Q: A phenylalanine sits on a short helix of the target, a CopC domain-containing protein from Hyphomicrobium sp. GJ21. How does a 66-residue minibinder fare against it as its side chains change?

The target sequence is: MSKIRTLMFLGAVNLAGLSSAAVAHPKLIGTMPEANAVVTTGPSEIRLIFSERLEPSFSGAELKTQAGQKVDAGKAASDAKDTKQLVIPLPSPLPAGTYNVDWHAVAADSHPVKGSFSFTVKP

The starting binder is: QSVTASEAYDQLVRYFGDEEIAEELMRIFKERYPWIFEGKDDLNYDELQAFLRLAYNLYKRMVAQQ

Predicted starting complex, target first:
Amino acid sequence: MSKIRTLMFLGAVNLAGLSSAAVAHPKLIGTMPEANAVVTTGPSEIRLIFSERLEPSFSGAELKTQAGQKVDAGKAASDAKDTKQLVIPLPSPLPAGTYNVDWHAVAADSHPVKGSFSFTVKP
Amino acid sequence: QSVTASEAYDQLVRYFGDEEIAEELMRIFKERYPWIFEGKDDLNYDELQAFLRLAYNLYKRMVAQQ
């Protein structure tokens, strides 16, 4: 077993615990539509608002109907005016129904974070 | 040219000059960011550059454990 593999194993297990100073993990601080919102018109995009800047290349979301069917969504991109926001365009109008959003993000410092929320589009 | 998970490994070997480092970094990537390689789409040039940035940041943290 090489010194590199031993170091990587121990370091990987303790990476988050060995950092100095206060470590701020990225937090989702808001969404549009808001979690559990009921909207009258299907949105043209989903926005995820974070506490820190993200790496948009490896951040995104999967949108599903309540029945579990995947709904087409565009690639996540950073908002041009606020790089703490991810924008996921929706290429087609959403029919009435309840939608689940499973999102994942990578902070610029490499920490992953993920979560989910739902919203409903009225008939 | 597309970049697959196999091509991502080869890029790490070229970048770090060490297969053992590349293997460990790929293991960490698959564990921490499983979605990066779950799709069938290959990484484009910008995504590869972002991948290499993440890999280097992880490597720096591993070396700093010494």
């Amino acid at each position: 077993m090489s010194k590199i593999r031993t170091l990587m194993f121990l370091g990987a297990v303790n990476l988050a615990g060995l950092s100095s100073a206060a470590v701020a993990h990225p937090k989702l601080i808001g969404t549009m539509p808001e979690a559990n919102a009921v909207v009258t018109t299907g949105p043209s995009e989903i926005r995820l608002i974070f506490s820190e800047r993200l790496e948009p290349s490896f951040s995104g979301a999967e949108l599903k109907t309540q029945a579990g069917q995947k709904v087409d969504a565009g690639k996540a991109a950073s908002d041009a005016k606020d790089t703490k926001q991810l924008v996921i365009p929706l290429p087609s109008p959403l029919p009435a129904g309840t939608y689940n959003v499973d999102w994942h993000a990578v902070a610029a410092d490499s920490h992953p974070v993920k979560g989910s929320f739902s919203f409903t589009v009225k008939p | 040219q597309s970049v697959t998970a196999s091509e991502a490994y080869d890029q790490l070997v070229r970048y770090f000059g060490d297969e053992e480092i590349a293997e460990e970094l790929m293991r960490i990537f698959k564990e921490r960011y499983p979605w990066i390689f779950e799709g069938k789409d290959d990484l484009n040039y910008d995504e590869l550059q972002a991948f290499l940035r993440l890999a280097y940041n992880l490597y720096k943290r591993m070396v700093a454990q010494q």

A: That residue is target F58. Every structure and outcome here is a prediction, with no measured affinity behind it. Each variant is built on, and compared with, the best design so far, called the reference. All substitutions are in the binder.

Q: What does Q11->H/A22->G/N57->V/L58->I do to the starting design?

A: The start has no reliable placement on the target, so the old residues have no contacts to describe. The variant outperforms it in silico and becomes the reference. In binder helix 4, V57 now rests against target D109 and I58 against target S110, while H11 and G22 make no lasting contact. The two branched side chains may fit this target turn well, though none of the four substitutions is tested alone.

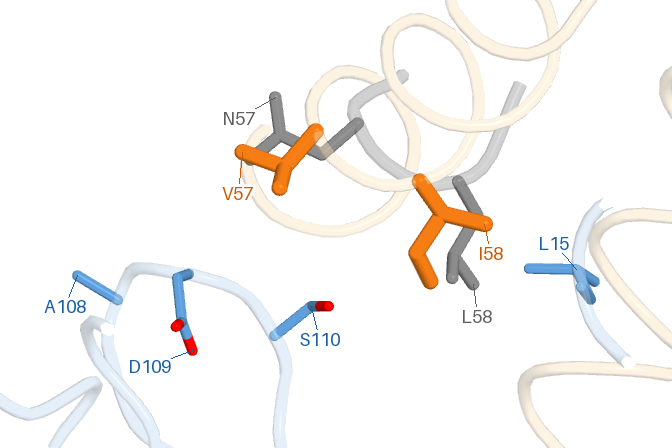
N57->V/L58->I near target L15, A108, D109 and S110, with old side chains in gray, new ones in orange and target residues in blue. Each close-up shows one of several predicted models, with close polar atoms joined by dashes; only those that persist from model to model count as bonds in the text.

Q: And E23->L/E24->D/Y33->L/E47->D?

A: Binder Y33, in a loop, lies against target F58, V106 and P112 and hydrogen-bonds to the target S110 backbone. E24 meets target M8, E47 grazes target S57 and F58, and E23 has no regular partner. This is a poorer predicted binder, with no dependable placement. Leucine has neither the ring nor the hydroxyl of tyrosine, making Y33->L the likeliest cause among the four.

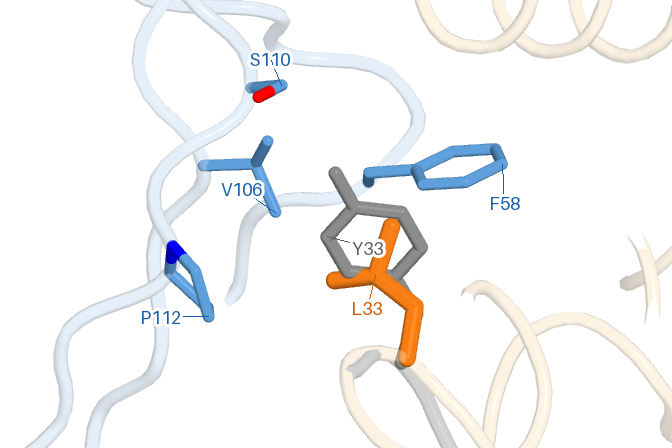
Y33->L laid onto the reference pose, with target F58, V106, S110 and P112.

Q: What about I58->A alone?

A: Binder I58 leans on target S110. With alanine there, the design underperforms by a wide margin in silico, and its position on the target becomes uncertain. A lone methyl probably cannot fill the space that isoleucine occupies.

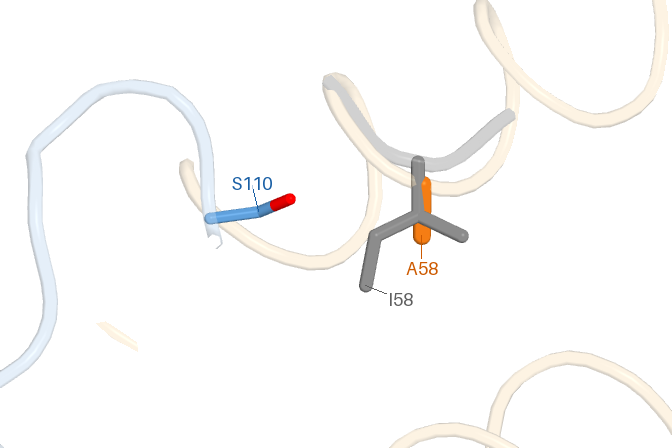
I58->A laid onto the reference pose, with target S110.

Q: How does I36->F/E47->R/Q66->L fare?

A: I36, in binder helix 3, sits against target F58. E47 brushes target S57 and F58, and the terminal Q66 brushes target L7. The result is a much poorer predicted binder that finds no settled pose. Larger side chains at 36 and 47 could crowd target F58, but the effects cannot be separated.

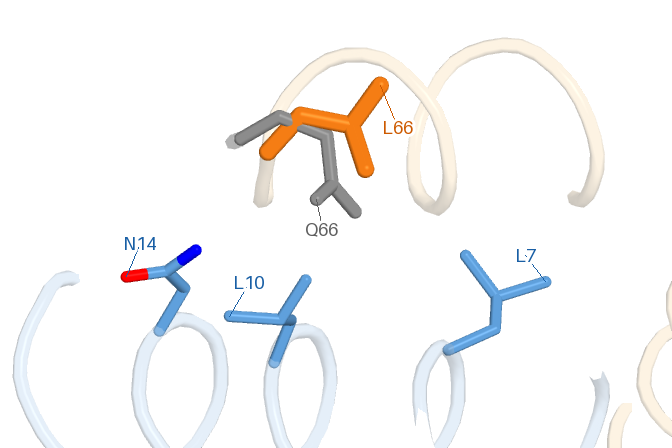
Q66->L laid onto the reference pose, with target L7, L10 and N14.

Q: What happens with I21->L/R32->W/D46->R?

A: R32, in binder helix 2, hydrogen-bonds to target S110, while I21 and D46 lightly touch target I4 and S57, respectively. In silico the variant falls far below the reference, and its docking is unreliable. Tryptophan is unlikely to reproduce the bond made by a long, flexible arginine, although the charge reversal at 46 could also contribute.

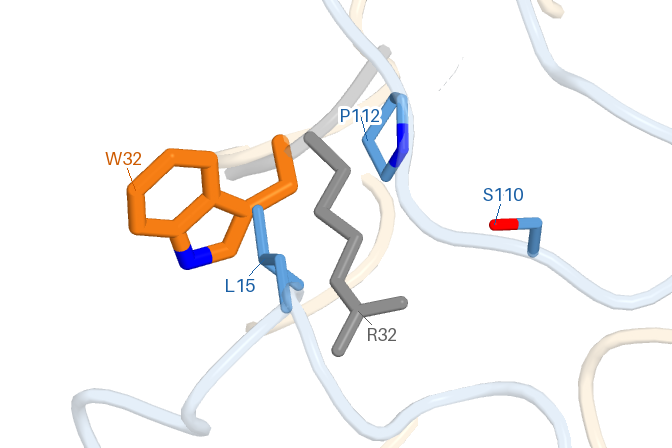
R32->W with target L15, S110 and P112.

Q: And I36->W by itself?

A: This replaces the isoleucine lying against target F58, and the design heavily underperforms in silico. No trustworthy pose remains. The double ring is probably too large for this space, which fits the earlier variant carrying phenylalanine here.

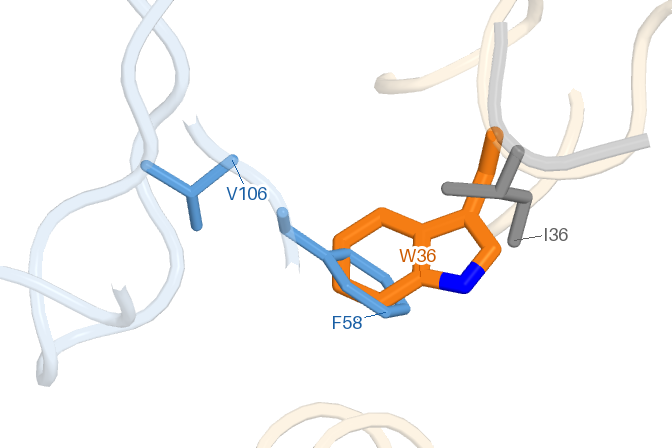
I36->W laid onto the reference pose, with target F58 and V106.

Q: What does E20->R do?

A: E20, in binder helix 2, only skims target S2. Predicted binding is about the same, so the reference stays. R20 finds no steady partner, and the pose shifts: binder E47 settles against target F58, while binder W35 loses a hydrogen bond to target H104. The charge at this peripheral position seems to matter little.

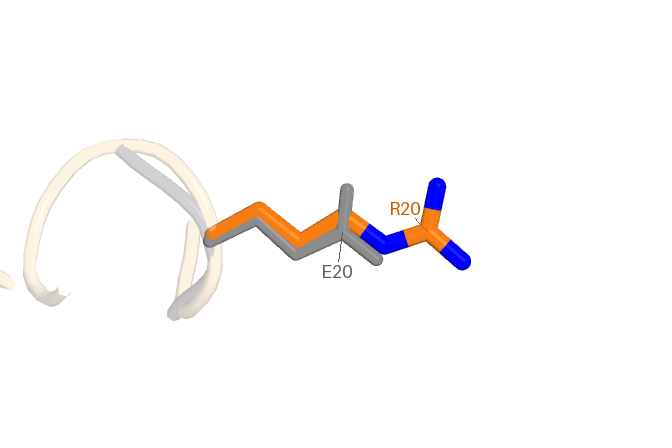
E20->R with the old binder laid onto the new pose and no target residue close enough to draw.

Q: How about D18->N/D46->N/R61->I?

A: R61, in binder helix 4, hydrogen-bonds to target S110 and the backbone of target D109. D18 and D46 have glancing contact with target K3 and S57, respectively. The variant is a far poorer predicted binder and cannot be placed with confidence. An isoleucine side chain donates no hydrogen bonds, a plausible explanation, though two negative charges disappear as well.

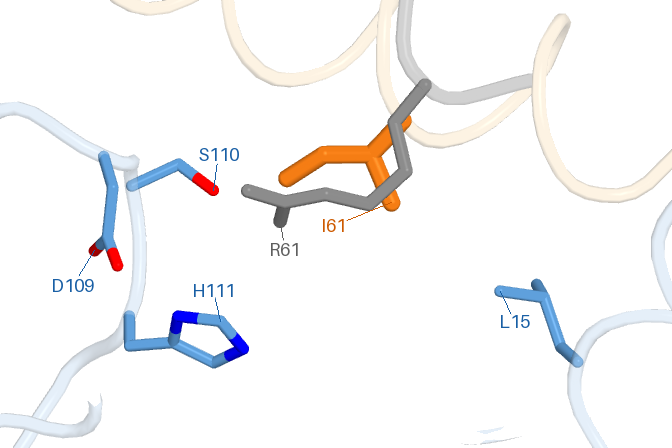
R61->I laid onto the reference pose, with target L15, D109, S110 and H111.

Q: What comes of W35->F?

A: W35, in binder helix 3, covers target F58, H104 and V106, and hydrogen-bonds to target H104 and the F58 backbone. Phenylalanine underperforms it in silico, leaving the pose in doubt. Being aromatic is apparently not enough: the smaller ring covers less surface and lacks the indole NH donor.

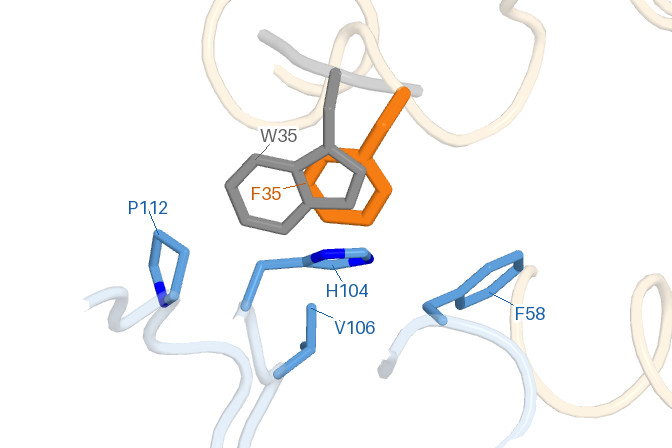
W35->F with target F58, H104, V106 and P112.

Q: And E23->G/W35->R/I36->D?

A: Binder W35 and I36 both adjoin target F58, whereas E23 has no stable contact. This is a much poorer predicted binder, without a credible placement. Putting two charges against a largely nonpolar patch is probably costly, and glycine may also loosen binder helix 2.

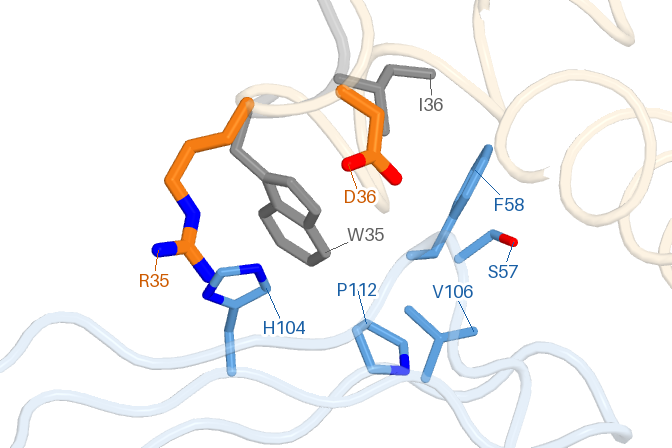
W35->R/I36->D laid onto the reference pose, with target S57, F58, H104, V106 and P112.

Q: What about M62->R?

A: M62, in binder helix 4, has no consistent contact with the target. The variant ties roughly with the reference in silico and is not kept. R62 has no partner either, which may explain the tolerance, although the pose moves and binder E47 comes to rest on target F58.

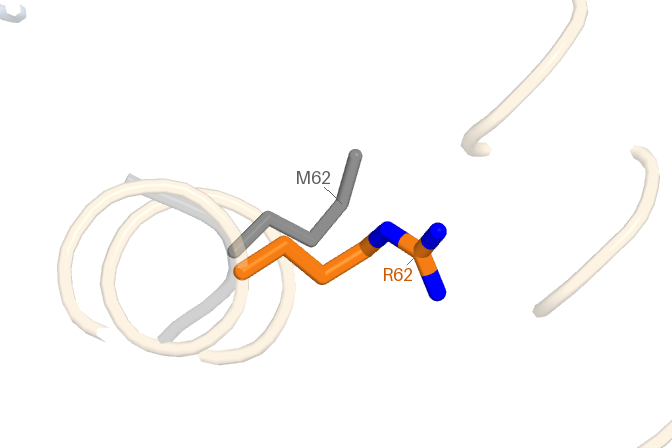
M62->R with the old binder laid onto the new pose and no target residue close enough to draw.

Q: How does D18->S/R61->M/Q66->F compare?

A: Binder R61 holds target D109 and S110 by hydrogen bonds, while D18 and Q66 just reach target K3 and L7, respectively. The variant underperforms badly in silico and has no well-defined pose. Methionine offers length without arginine's donors, again pointing to those bonds. However, both variants that replace R61 also replace D18, so either loss could matter.

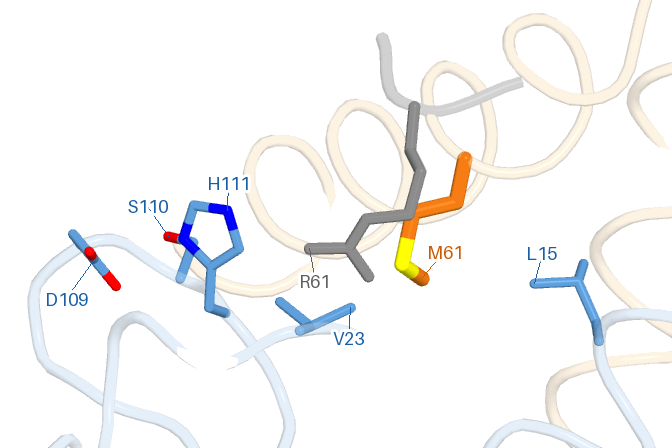
R61->M with target L15, V23, D109, S110 and H111.

Q: What does I36->V do?

A: It takes one carbon from the side chain resting on target F58. The variant is a better predicted binder and becomes the reference. V36 still meets target F58, binder E47 now does so more fully, and binder Y33 gains contact with target S110, though W35 loses its hydrogen bond to target H104. Taken with the phenylalanine, tryptophan and aspartate variants, this suggests a tight space suited to a small nonpolar residue.

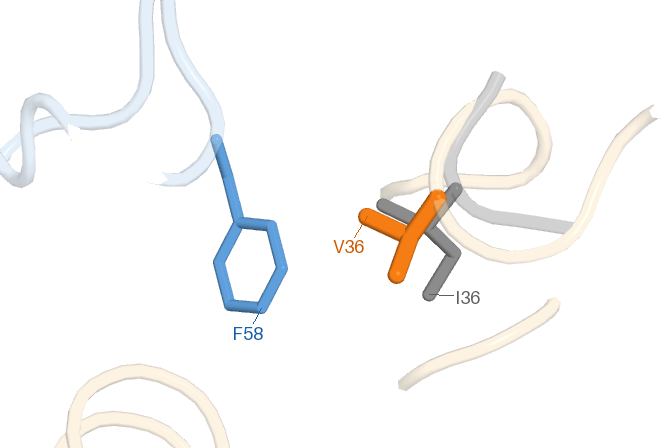
I36->V with target F58.

Q: And E23->R/N44->S/E47->Q?

A: Binder E47 lies against target F58, N44 in a loop grazes target K75, and E23 has no fixed partner. The variant outperforms the reference in silico and replaces it. Q47 contacts target S57 and F58 and hydrogen-bonds to the S57 backbone, while R23 and S44 make no lasting contact. Elsewhere, the binder D46 backbone bonds to target S57, R32 meets target P112, and Y33 trades contact with target S110 for F58. Glutamine can donate to a backbone carbonyl where glutamate cannot, a likely benefit, though it is not isolated here.

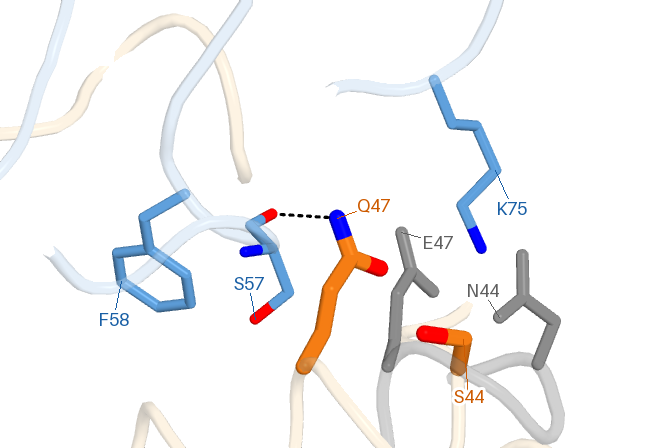
E47->Q/N44->S with target S57, F58 and K75.

Q: What follows from R32->L?

A: Binder R32 hydrogen-bonds to target S110 and lies along target P112. Leucine makes this a far poorer predicted binder. L32 contacts target L15 and P112, but the S110 bond is gone and the pose shifts. Binder Y33 slips from target F58 to S110, and D46 loses its backbone bond to target S57. Added nonpolar contact apparently cannot replace a polar anchor, consistent with the variant carrying tryptophan here.

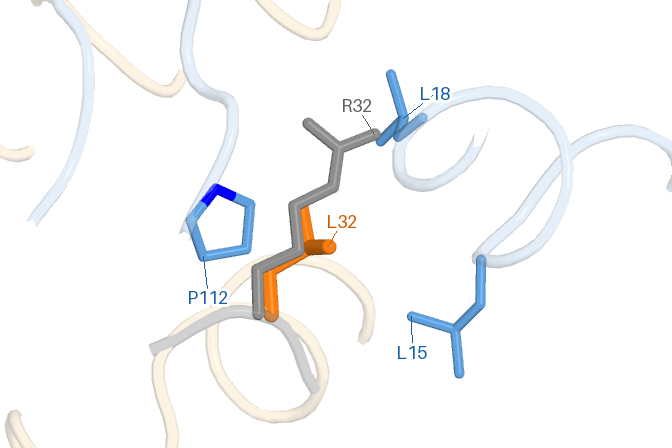
R32->L with the old binder laid onto the new pose, showing target L15, L18 and P112.

Q: How does F37->Y/F51->Q/Y56->R fare?

A: F51, in binder helix 4, presses against target F58, while F37 and Y56 make no steady contact. The variant outperforms the reference in silico, and all three substitutions carry forward. Y37 and Q51 only brush target F58, and R56 has no partner. Binder W35 gains contact with target K114, while R32 leaves target P112. These contacts do not clearly explain the gain.

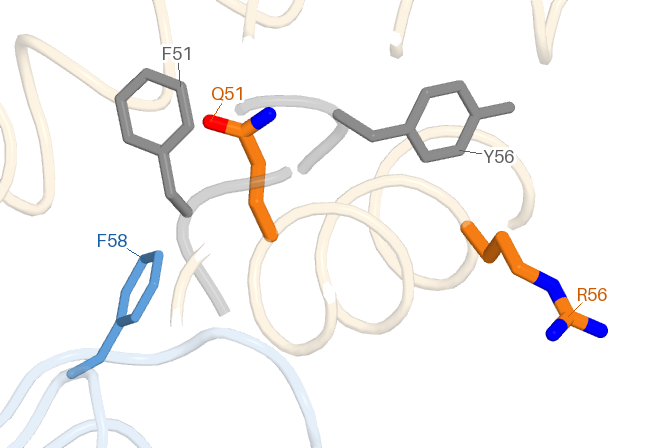
F51->Q/Y56->R with target F58.

Q: What about S2->T?

A: Binder S2, near the N-terminus, has no regular target contact. Predicted binding is essentially unchanged, and the reference stands. T2 makes no contact either, so its extra methyl probably has nothing to act on.

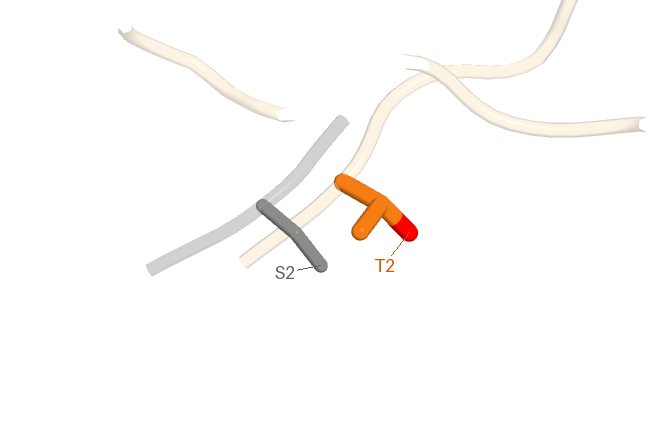
S2->T, with no target residue close enough to draw.

Q: And Y9->F?

A: Y9, in binder helix 1, does not engage the target. The variant performs about equally in silico and is not adopted. F9 also stays out of the interface, so the hydroxyl seems dispensable.

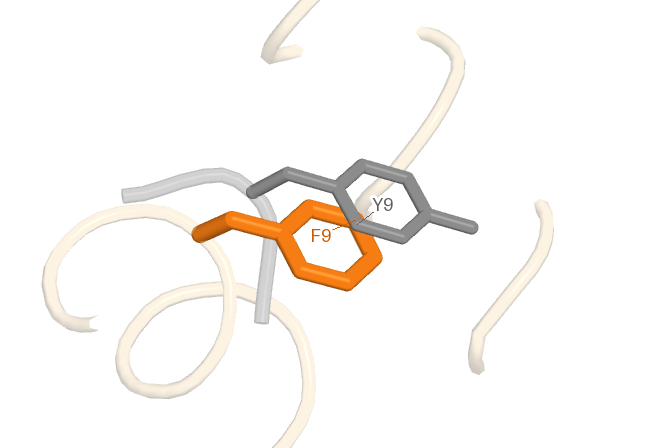
Y9->F, with no target residue close enough to draw.

Q: What does F29->L/W35->Y/Y37->F/Q47->E do?

A: Binder F29 lies on target F58, and Y37 skims it. W35 bonds to the target F58 backbone and spans target H104, V106 and K114, while Q47 bonds to the target S57 backbone and contacts S57 and F58. The variant underperforms severely in silico, and no reliable pose survives. Shrinking two aromatic side chains and removing the glutamine donor probably disrupts the fit around target F58, though each share is unknown.

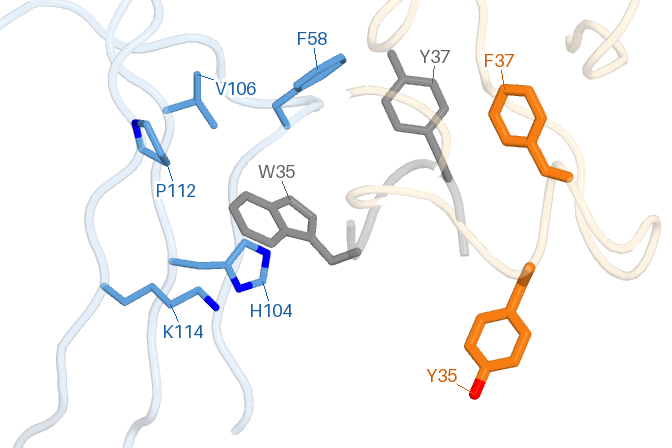
W35->Y/Y37->F laid onto the reference pose, with target F58, H104, V106, P112 and K114.

Q: Which design comes out best overall?

A: The reference established by F37->Y/F51->Q/Y56->R, which also carries Q11->H/A22->G/N57->V/L58->I, I36->V and E23->R/N44->S/E47->Q. It is a far better predicted binder than the start, with a confidently modelled interface.

Its sequence is: QSVTASEAYDHLVRYFGDEEIGRELMRIFKERYPWVYEGKDDLSYDQLQAQLRLARVIYKRMVAQQ

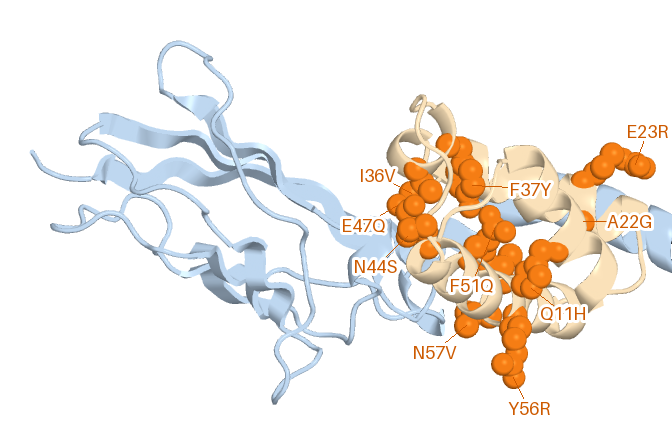
The final complex, with the target in pale blue, the binder in pale orange and side chains that differ from the start as orange spheres.

Q: What does this target want from a binder?

A: The predictions favor a close, mostly nonpolar fit around target F58 and neighboring V106, supplied by binder F29, Y33, W35, V36, A50 and L54. Position 35 favors tryptophan, with its broad ring and hydrogen bond donor, and position 36 favors small, branched valine. Tyrosine at 33 combines ring contact with a bond to the target S110 backbone, though it is never changed alone.

At target D109 and S110, the predictions favor hydrogen bonds from arginines at binder 32 and 61, alongside branched V57 and I58. The evidence is most direct for R32 and I58. Near target S57, a neutral donor such as binder Q47 appears to suit the backbone. Modelled salt bridges from binder D18 to target K3 and binder R53 to target E55 complete the interface, although neither is tested in isolation.

Binder positions 2, 9, 20 and 62 tolerate the substitutions tried without a predicted gain. The changes to avoid, on these predictions, are bulk at 36, charges at 35 and 36, a smaller ring at 35, trimming 58 to alanine, and exchanging the hydrogen-bonding arginines for nonpolar side chains.